User: The target is an OmpA family protein from Betaproteobacteria.

Target sequence: MTPGDEIRGVASASPSPSNDLADKVKGLNLEVVIAVGHTDSVGSDAYNEKLSVKRSEAVKAYLADKGIDASKIYTEGKGEKQPVADNKSADGRAQNRRVEIEVVGTRAK

Starting minibinder: MSEEELVLLLLIAMYAGAVETEEEVEEAIRRLREEMKRQGKDYPPEVIRRAEEEVREIYRRFR

The two are predicted to dock like this:
């Protein structure tokens, strides 16, 4: 018997579809939310690191305001270091400016 | 909170978390509407309007 499956979902405003987000949260006993902020490559590394943290913190504040236990929400900023698209195009930079959200928990049997 | 409410909350948070300008707010709203359609759910208009308002609220509160 498995005590529960640890299911991770990454949901983001990037070009990746989140069409299985409902499947990821189905029956989930939510234990952790991880918000990871990202920027495009415009600006200094230090500026972008701070900006990415600010983005993930804004997400945490919003989720907490909506009733998710703040002690379960962790934030991280990756600055410009984790691009998902080409920073040389405006569309690519827009995709890089994002917050990725991972939900972690256990499922009822 | 229902699983559907949680899904919508996470979508709103993801699309609103990166906005820093009025132009970005409008783009985030457009992208959020597209994603809500892609989820394959037939959201009522007032649910869509509320989601758009939440994006604007996040912009106003955390910028």
């Amino acid at each position: 018997m498995t005590p529960g499956d640890e299911i991770r979902g990454v949901a983001s405003a990037s070009p990746s579809p989140s069409n299985d987000l409902a499947d990821k949260v189905k029956g989930l006993n939510l234990e952790v939310v991880i918000a990871v902020g990202h920027t495009d490559s415009v600006g200094s590394d230090a500026y972008n690191e701070k900006l990415s943290v600010k983005r993930s913190e804004a997400v945490k504040a919003y989720l907490a305001d909506k009733g998710i236990d703040a002690s379960k929400i962790y934030t991280e900023g990756k600055g410009e270091k984790q691009p998902v698209a080409d920073n040389k195009s405006a569309d690519g930079r827009a995709q890089n400016r994002r917050v990725e959200i991972e939900v972690v928990g256990t499922r009822a049997k | 909170m229902s699983e559907e409410e949680l899904v919508l909350l996470l979508l709103i948070a993801m699309y609103a978390g990166a906005v820093e300008t009025e132009e970005e707010v409008e783009e985030a709203i457009r992208r959020l509407r597209e994603e809500m359609k892609r989820q394959g759910k037939d959201y009522p208009p007032e649910v869509i309007r509320r989601a758009e308002e939440e994006v604007r609220e996040i912009y106003r509160r955390f910028r």

Expert: All structures and outcomes here come from computer predictions, not from laboratory measurements.

User: What happens with E35Y and F62W? Binder E35 hydrogen-bonds to target S18, and F62 rests on target A58.

Expert: The variant scores about level with the starting design, which stays. Y35 bonds to the backbone of S18, and W62 shifts onto target A61 and Y62. Both replacements seem to trade one contact for a comparable one.

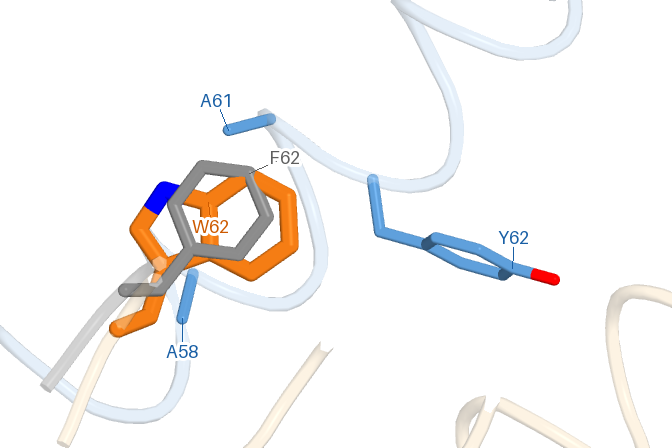
F62W beside target A58, A61 and Y62, with the old side chain gray, the new one orange and target residues blue. Only one of the repeated predictions is pictured each time, with dashes for its possible hydrogen bonds; some don't hold up in repeat predictions, and the text doesn't count them.

User: How about L9D, A13W and G17Y in the first helix? L9 touches target Y62, L63, K66 and I68, A13 touches Y62 and L63, and G17 grazes R55, V59 and V99.

Expert: This scores far below the starting design. D9 keeps only target Y62 and K66, W13 meets A58, V59 and Y62, and Y17 reaches G37, H38, R55 and R97 through V99. A charge in a greasy patch and two bulky rings probably unsettle the helix's fit.

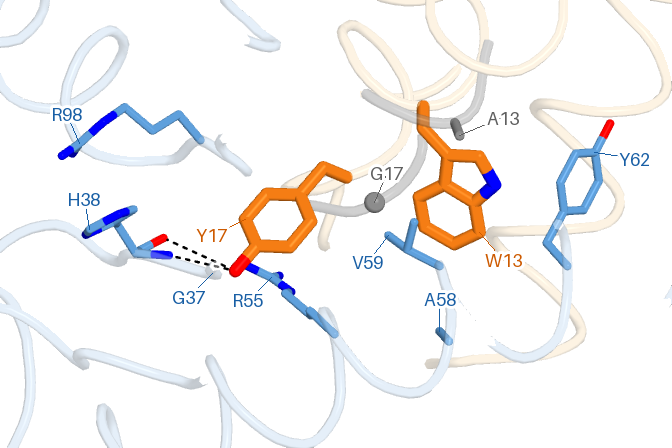
G17Y and A13W with target G37, H38, R55, A58, V59, Y62 and R98.

User: And G17Q with R63Y? G17 has only those light contacts, and binder R63 has no lasting partner.

Expert: It scores below the starting design. Q17 lies against target V59 and V99 and bonds through its backbone to R55, while Y63 only brushes the target. Binder A18 loses R55 and R98, so a long side chain at 17 may displace the adjoining loop.

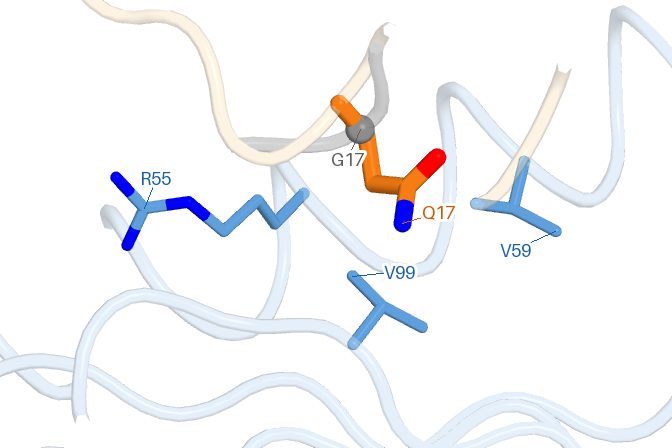
G17Q with target R55, V59 and V99.

User: What do Y15A and Q39R do? Y15 skims target S12, and Q39 hydrogen-bonds to the backbone of target S18.

Expert: Together they score below the starting design. A15 has no stable contact, and R39 gives up the bond for a glancing touch on target L21 and A22. Binder A18 again loses R55 and R98, so a shifted loop may contribute.

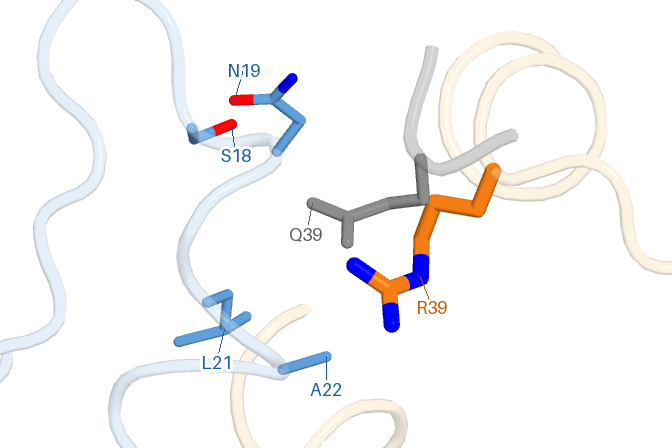
Q39R with target S18, N19, L21 and A22.

User: Take V7I, L11N and A18L. V7 touches target L21, A22 and V25, L11 touches L21, and A18 sits against R55, R97 and R98.

Expert: The result scores below the starting design. I7 loses target L21, N11 hardly reaches it, and L18 retains only R98. Poorer nonpolar cover for L21 and an awkward loop fit are both plausible causes.

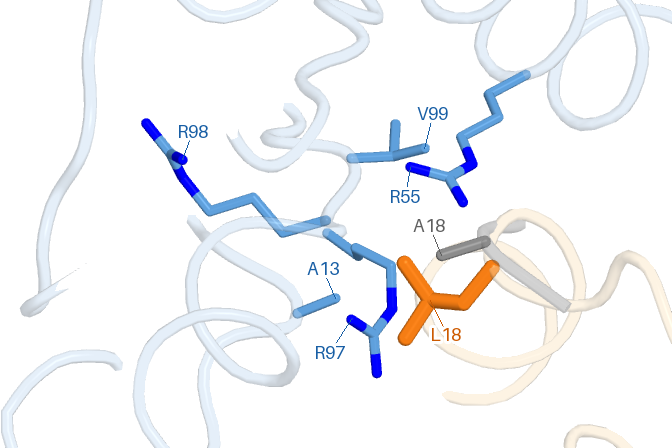
A18L with target A13, R55, R97, R98 and V99.

User: What about A13K and Q39Y? Binder A13 nestles against target Y62 and L63, and Q39 has its bond to S18.

Expert: This variant scores far below the starting design, and the prediction cannot place it reliably on the target. There are no new contacts to interpret, though a long, charged lysine probably suits the nonpolar site at 13 poorly.

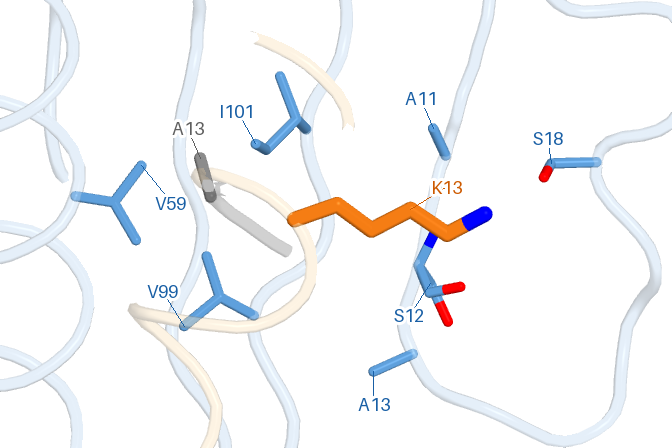
A13K laid onto the earlier design's pose, with target A11, S12, A13, S18, V59, V99 and I101.

User: How do E3D and A18P fare? E3 touches target V25 and K26 and bonds to the G27 backbone, while A18 meets R55, R97 and R98.

Expert: They score above the starting design, and both carry forward into the best design so far. D3 preserves the same contacts. P18 keeps all three arginines and adds a backbone hydrogen bond to R55, while binder A13 gains target V59. Proline may stiffen the loop in a useful shape, though its effect is not isolated.

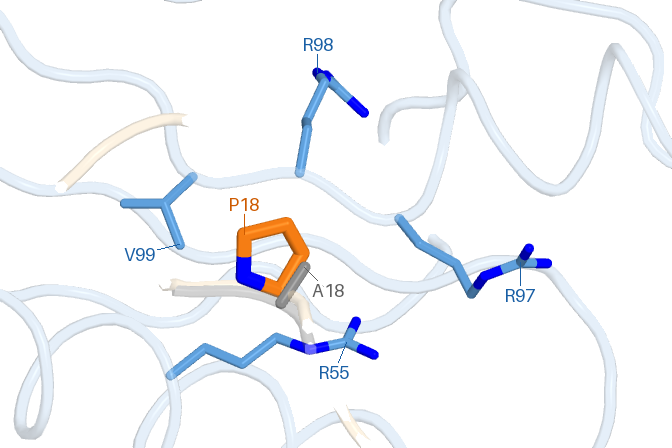
A18P with target R55, R97, R98 and V99.

User: What follows from L6D, E35F and R61M? L6 touches target V25, E35 now touches P17, and R61 forms a salt bridge with D65.

Expert: The variant scores far below the best design so far, with no trustworthy binding arrangement. Putting a charge against V25 and removing the salt bridge could both hurt, but that is inferred from the old contacts alone.

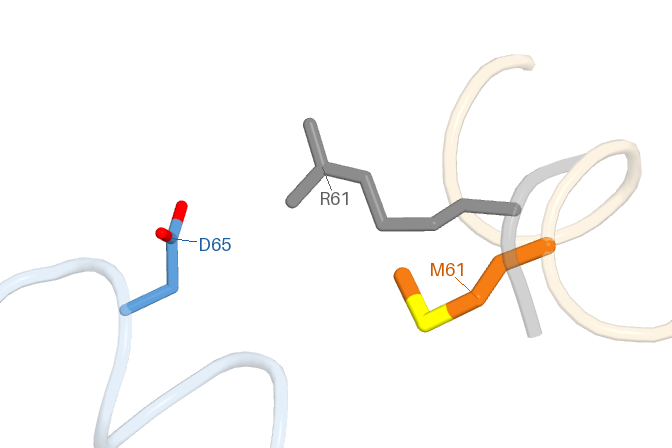
R61M laid onto the earlier design's pose, with target D65.

User: And M1W with L9V? M1 grazes target K66, and L9 lies across Y62, L63 and K66.

Expert: That pair scores below the best design so far. W1 gains target K66, G67 and I68, but V9 holds only K66. Valine is likely too short to span the patch, and extra contact at the terminus apparently fails to compensate.

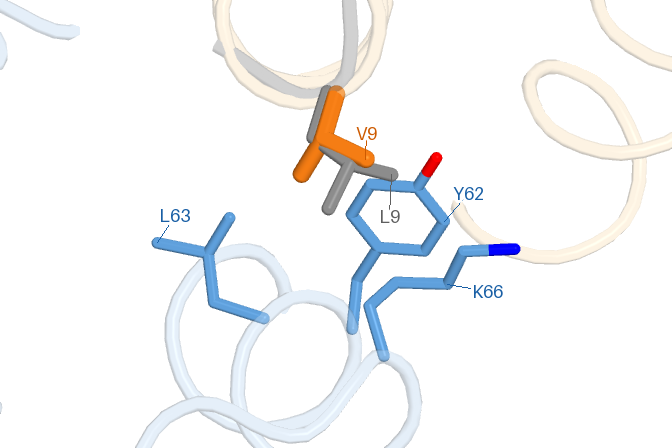
L9V with target Y62, L63 and K66.

User: What about R61L and F62L? R61 pairs with target D65, and F62 rests on A58 and A61.

Expert: They score below the best design so far. L61 touches target Y62 but cannot form the salt bridge. L62 moves toward K54, R55 and A58, bonding through its backbone to K54. Losing either the charge pair or the ring against A61 could explain it.

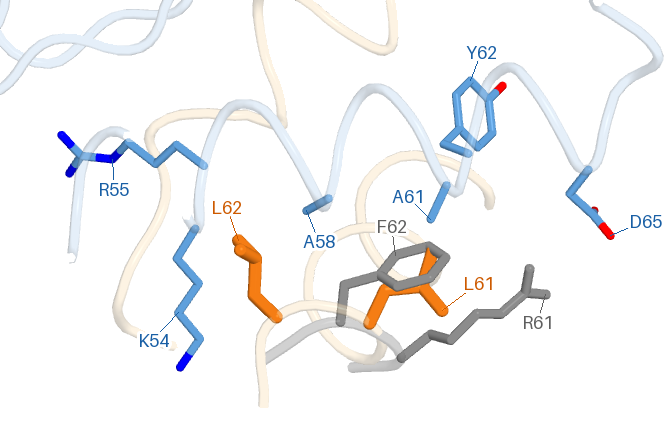
F62L and R61L with target K54, R55, A58, A61, Y62 and D65.

User: Consider R31Y, Q39F and E54Y. R31 touches target P15, Q39 brushes N19, L21 and A22, and E54 hydrogen-bonds to Y62 and forms a salt bridge with K66.

Expert: This one scores far below the best design so far, and its placement is too uncertain to read. Losing the charge at binder 54 is a reasonable suspect, since tyrosine cannot replace that salt bridge, but three rings arrive at once.

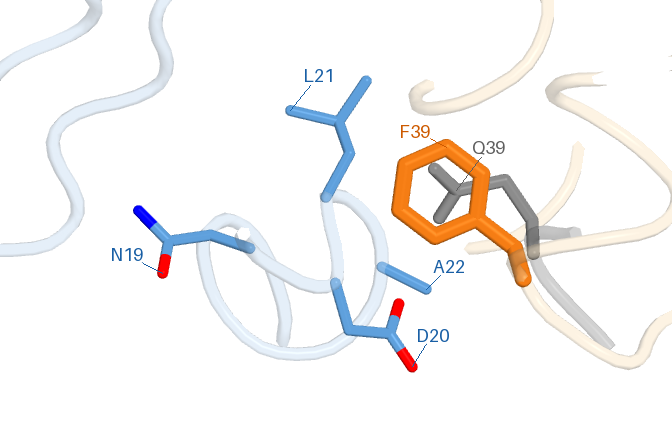
Q39F laid onto the earlier design's pose, with target N19, D20, L21 and A22.

User: How does A13L with M14A do? Binder A13 touches target V59 and Y62, and M14 touches target A13 and I101.

Expert: It scores below the best design so far. L13 adds target L63 and I101, but A14 reaches only target A13 and S14, and binder I12 loses Y62. Leucine may wedge the helix away, or the methionine may be missed.

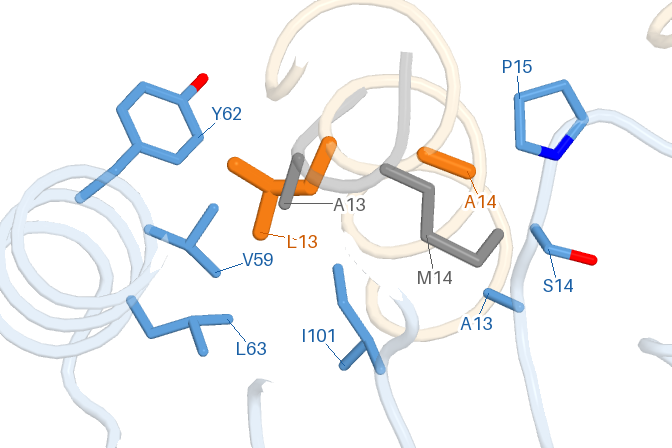
A13L and M14A with target A13, S14, P15, V59, Y62, L63 and I101.

User: And E20W plus I58W? E20 touches target L51 and forms a salt bridge with R55, and I58 leans on target Y62.

Expert: These score below the best design so far. W20 spreads over target T39, L51, R55 and R97, and W58 covers A58, V59 and Y62. However, the salt bridges to R55 and D65 vanish, as does P18's hydrogen bond. The added surface seems not to repay those polar losses.

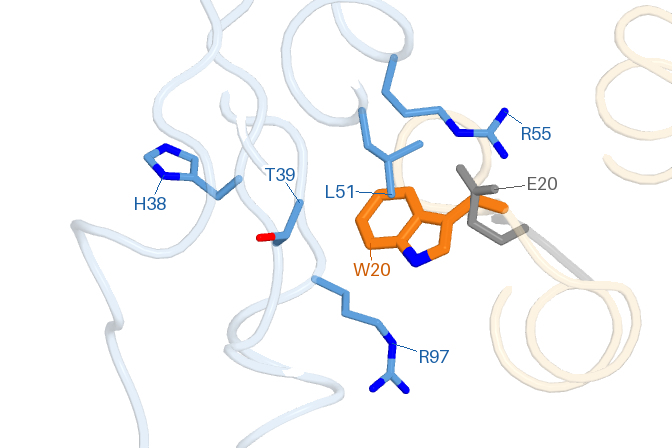
E20W with target H38, T39, L51, R55 and R97.

User: What comes of G17A and F62Y? G17 lightly touches target R55, V59 and V99, and F62 sits on A58 and A61.

Expert: The variant scores above the best design so far and takes its place, keeping both replacements. A17 settles against target V99. Binder Y62 contacts target A61, Y62 and D65, hydrogen-bonding to D65. A methyl probably fills the small gap and steadies the helix, while the hydroxyl adds a polar anchor. Either could drive the gain.

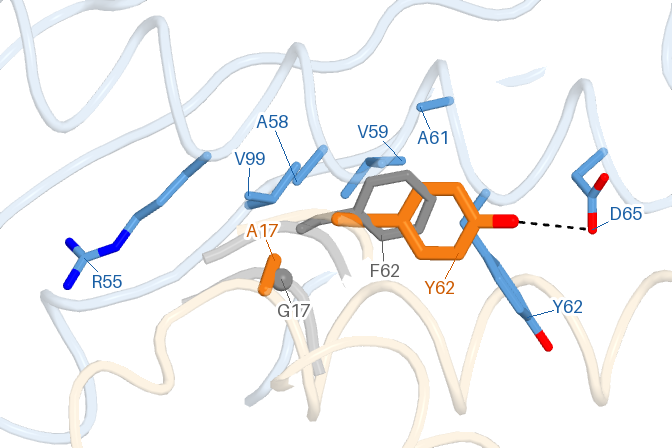
F62Y and G17A with target R55, A58, V59, A61, Y62, D65 and V99.

User: What about V7M, P18Q and R63Q? V7 touches target L21, A22 and V25, P18 bonds to R55 and meets R97 and R98, and R63 lies near the similarly charged K54.

Expert: The trio scores far below the best design so far. M7 loses target V25, Q18 only skims R97 and R98, and Q63 has no settled partner. Binder Y62 also loses D65. The loop may loosen without proline, though several contacts weaken together.

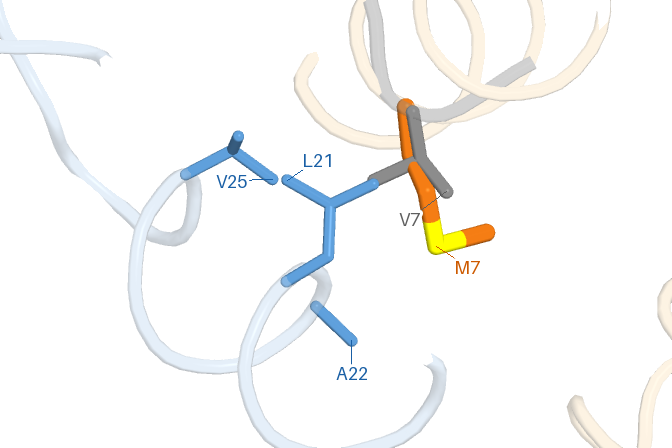
V7M with target L21, A22 and V25.

User: And D3E with Y62I? D3 touches target V25 and K26 and bonds to G27, while binder Y62 meets target A61, Y62 and D65.

Expert: It scores far below the best design so far. E3 reproduces the aspartate's contacts. I62 touches target A58 and bonds through its backbone to K54, abandoning the tyrosine's partners. That makes the missing ring and hydroxyl the likelier cause.

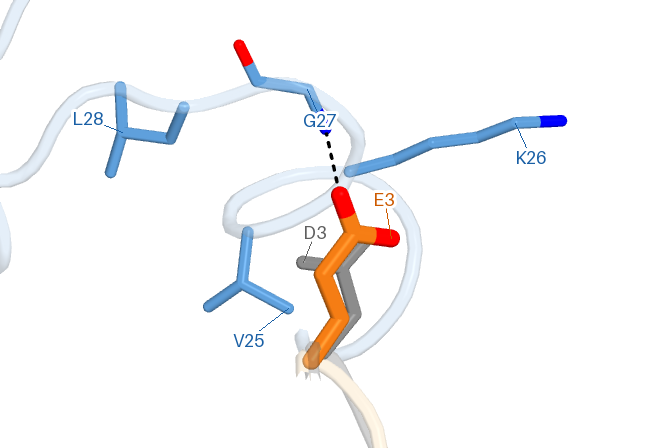
D3E with target V25, K26, G27 and L28.

User: How about P18Q with Y62L? P18 sits against the three target arginines, and binder Y62 has its hydrogen bond to target D65.

Expert: This scores far below the best design so far. Q18 merely grazes target P15, A94 and R97, L62 touches only A58, and binder M14 loses I101. The proline and tyrosine both appear to be anchors that these side chains cannot replace.

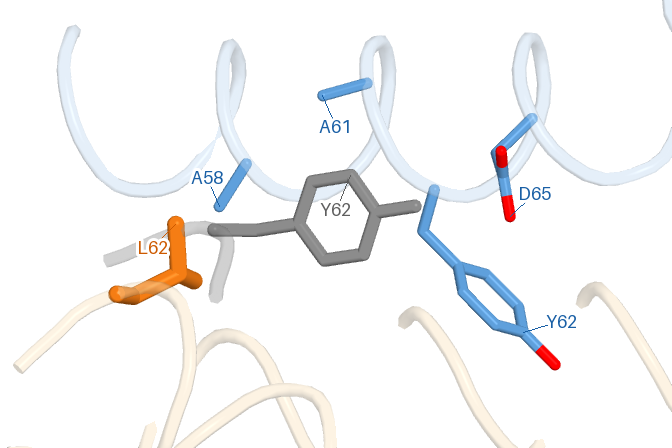
Y62L with target A58, A61, Y62 and D65.

User: What do V55M, I58F and R63Q do? V55 has no regular target contact, I58 touches target Y62, and R63 is close to target K54.

Expert: They score above the best design so far, and all three are kept. F58 covers target A58, V59 and Y62, Q63 brushes K54 without charge repulsion, and M55 still has no steady partner. Broader packing and reduced repulsion may both help. Tryptophan reached the same residues in a lower-scoring variant, but it came with E20W.

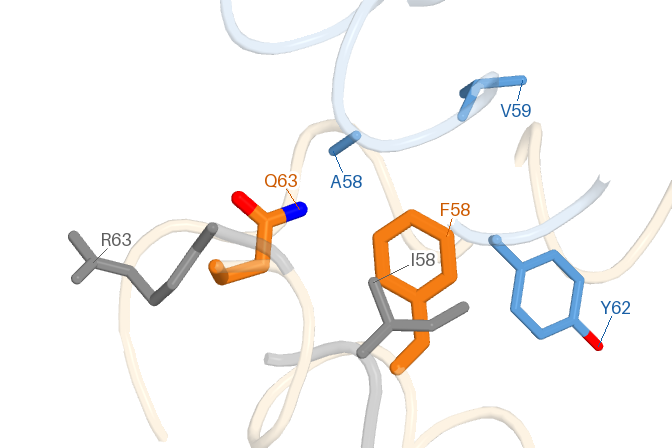
I58F and R63Q with target A58, V59 and Y62.

User: Which design is best overall, and what does this target want?

Expert: That last variant scores far above the start, with a confidently predicted interface. It carries E3D, G17A, A18P, V55M, I58F, F62Y and R63Q.

Final sequence: MSDEELVLLLLIAMYAAPVETEEEVEEAIRRLREEMKRQGKDYPPEVIRRAEEEMREFYRRYQ

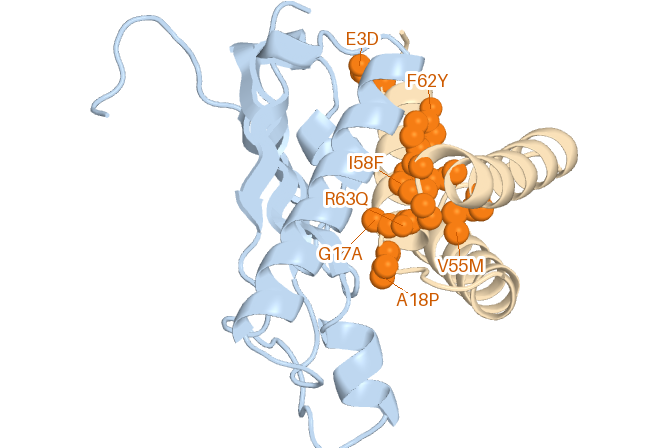
The final complex, with the target pale blue, the binder pale orange and side chains that differ from the start as orange spheres.

The predictions favor a nonpolar face on the binder's first helix. L6, V7, L10 and L11 cover target L21, A22 and V25, L9 and I12 meet target Y62, and L10 and M14 reach I101. Small residues suit binder 13 and 17, beside target V59 and V99, followed by proline at 18 against R55, R97 and R98.

On the third helix, they favor phenylalanine at 58 and tyrosine at 62, lying over target A58, A61 and Y62 with a hydrogen bond to D65. Acidic side chains suit the edges: binder D3 near target K26, E20 with R55, and E54 with K66.

They disfavor charges on the nonpolar face, bulk at 13 or 17, leucine or glutamine at 18, aliphatic residues at 62, and rings replacing salt bridges. Because every variant combines replacements, these preferences for individual positions remain inferences.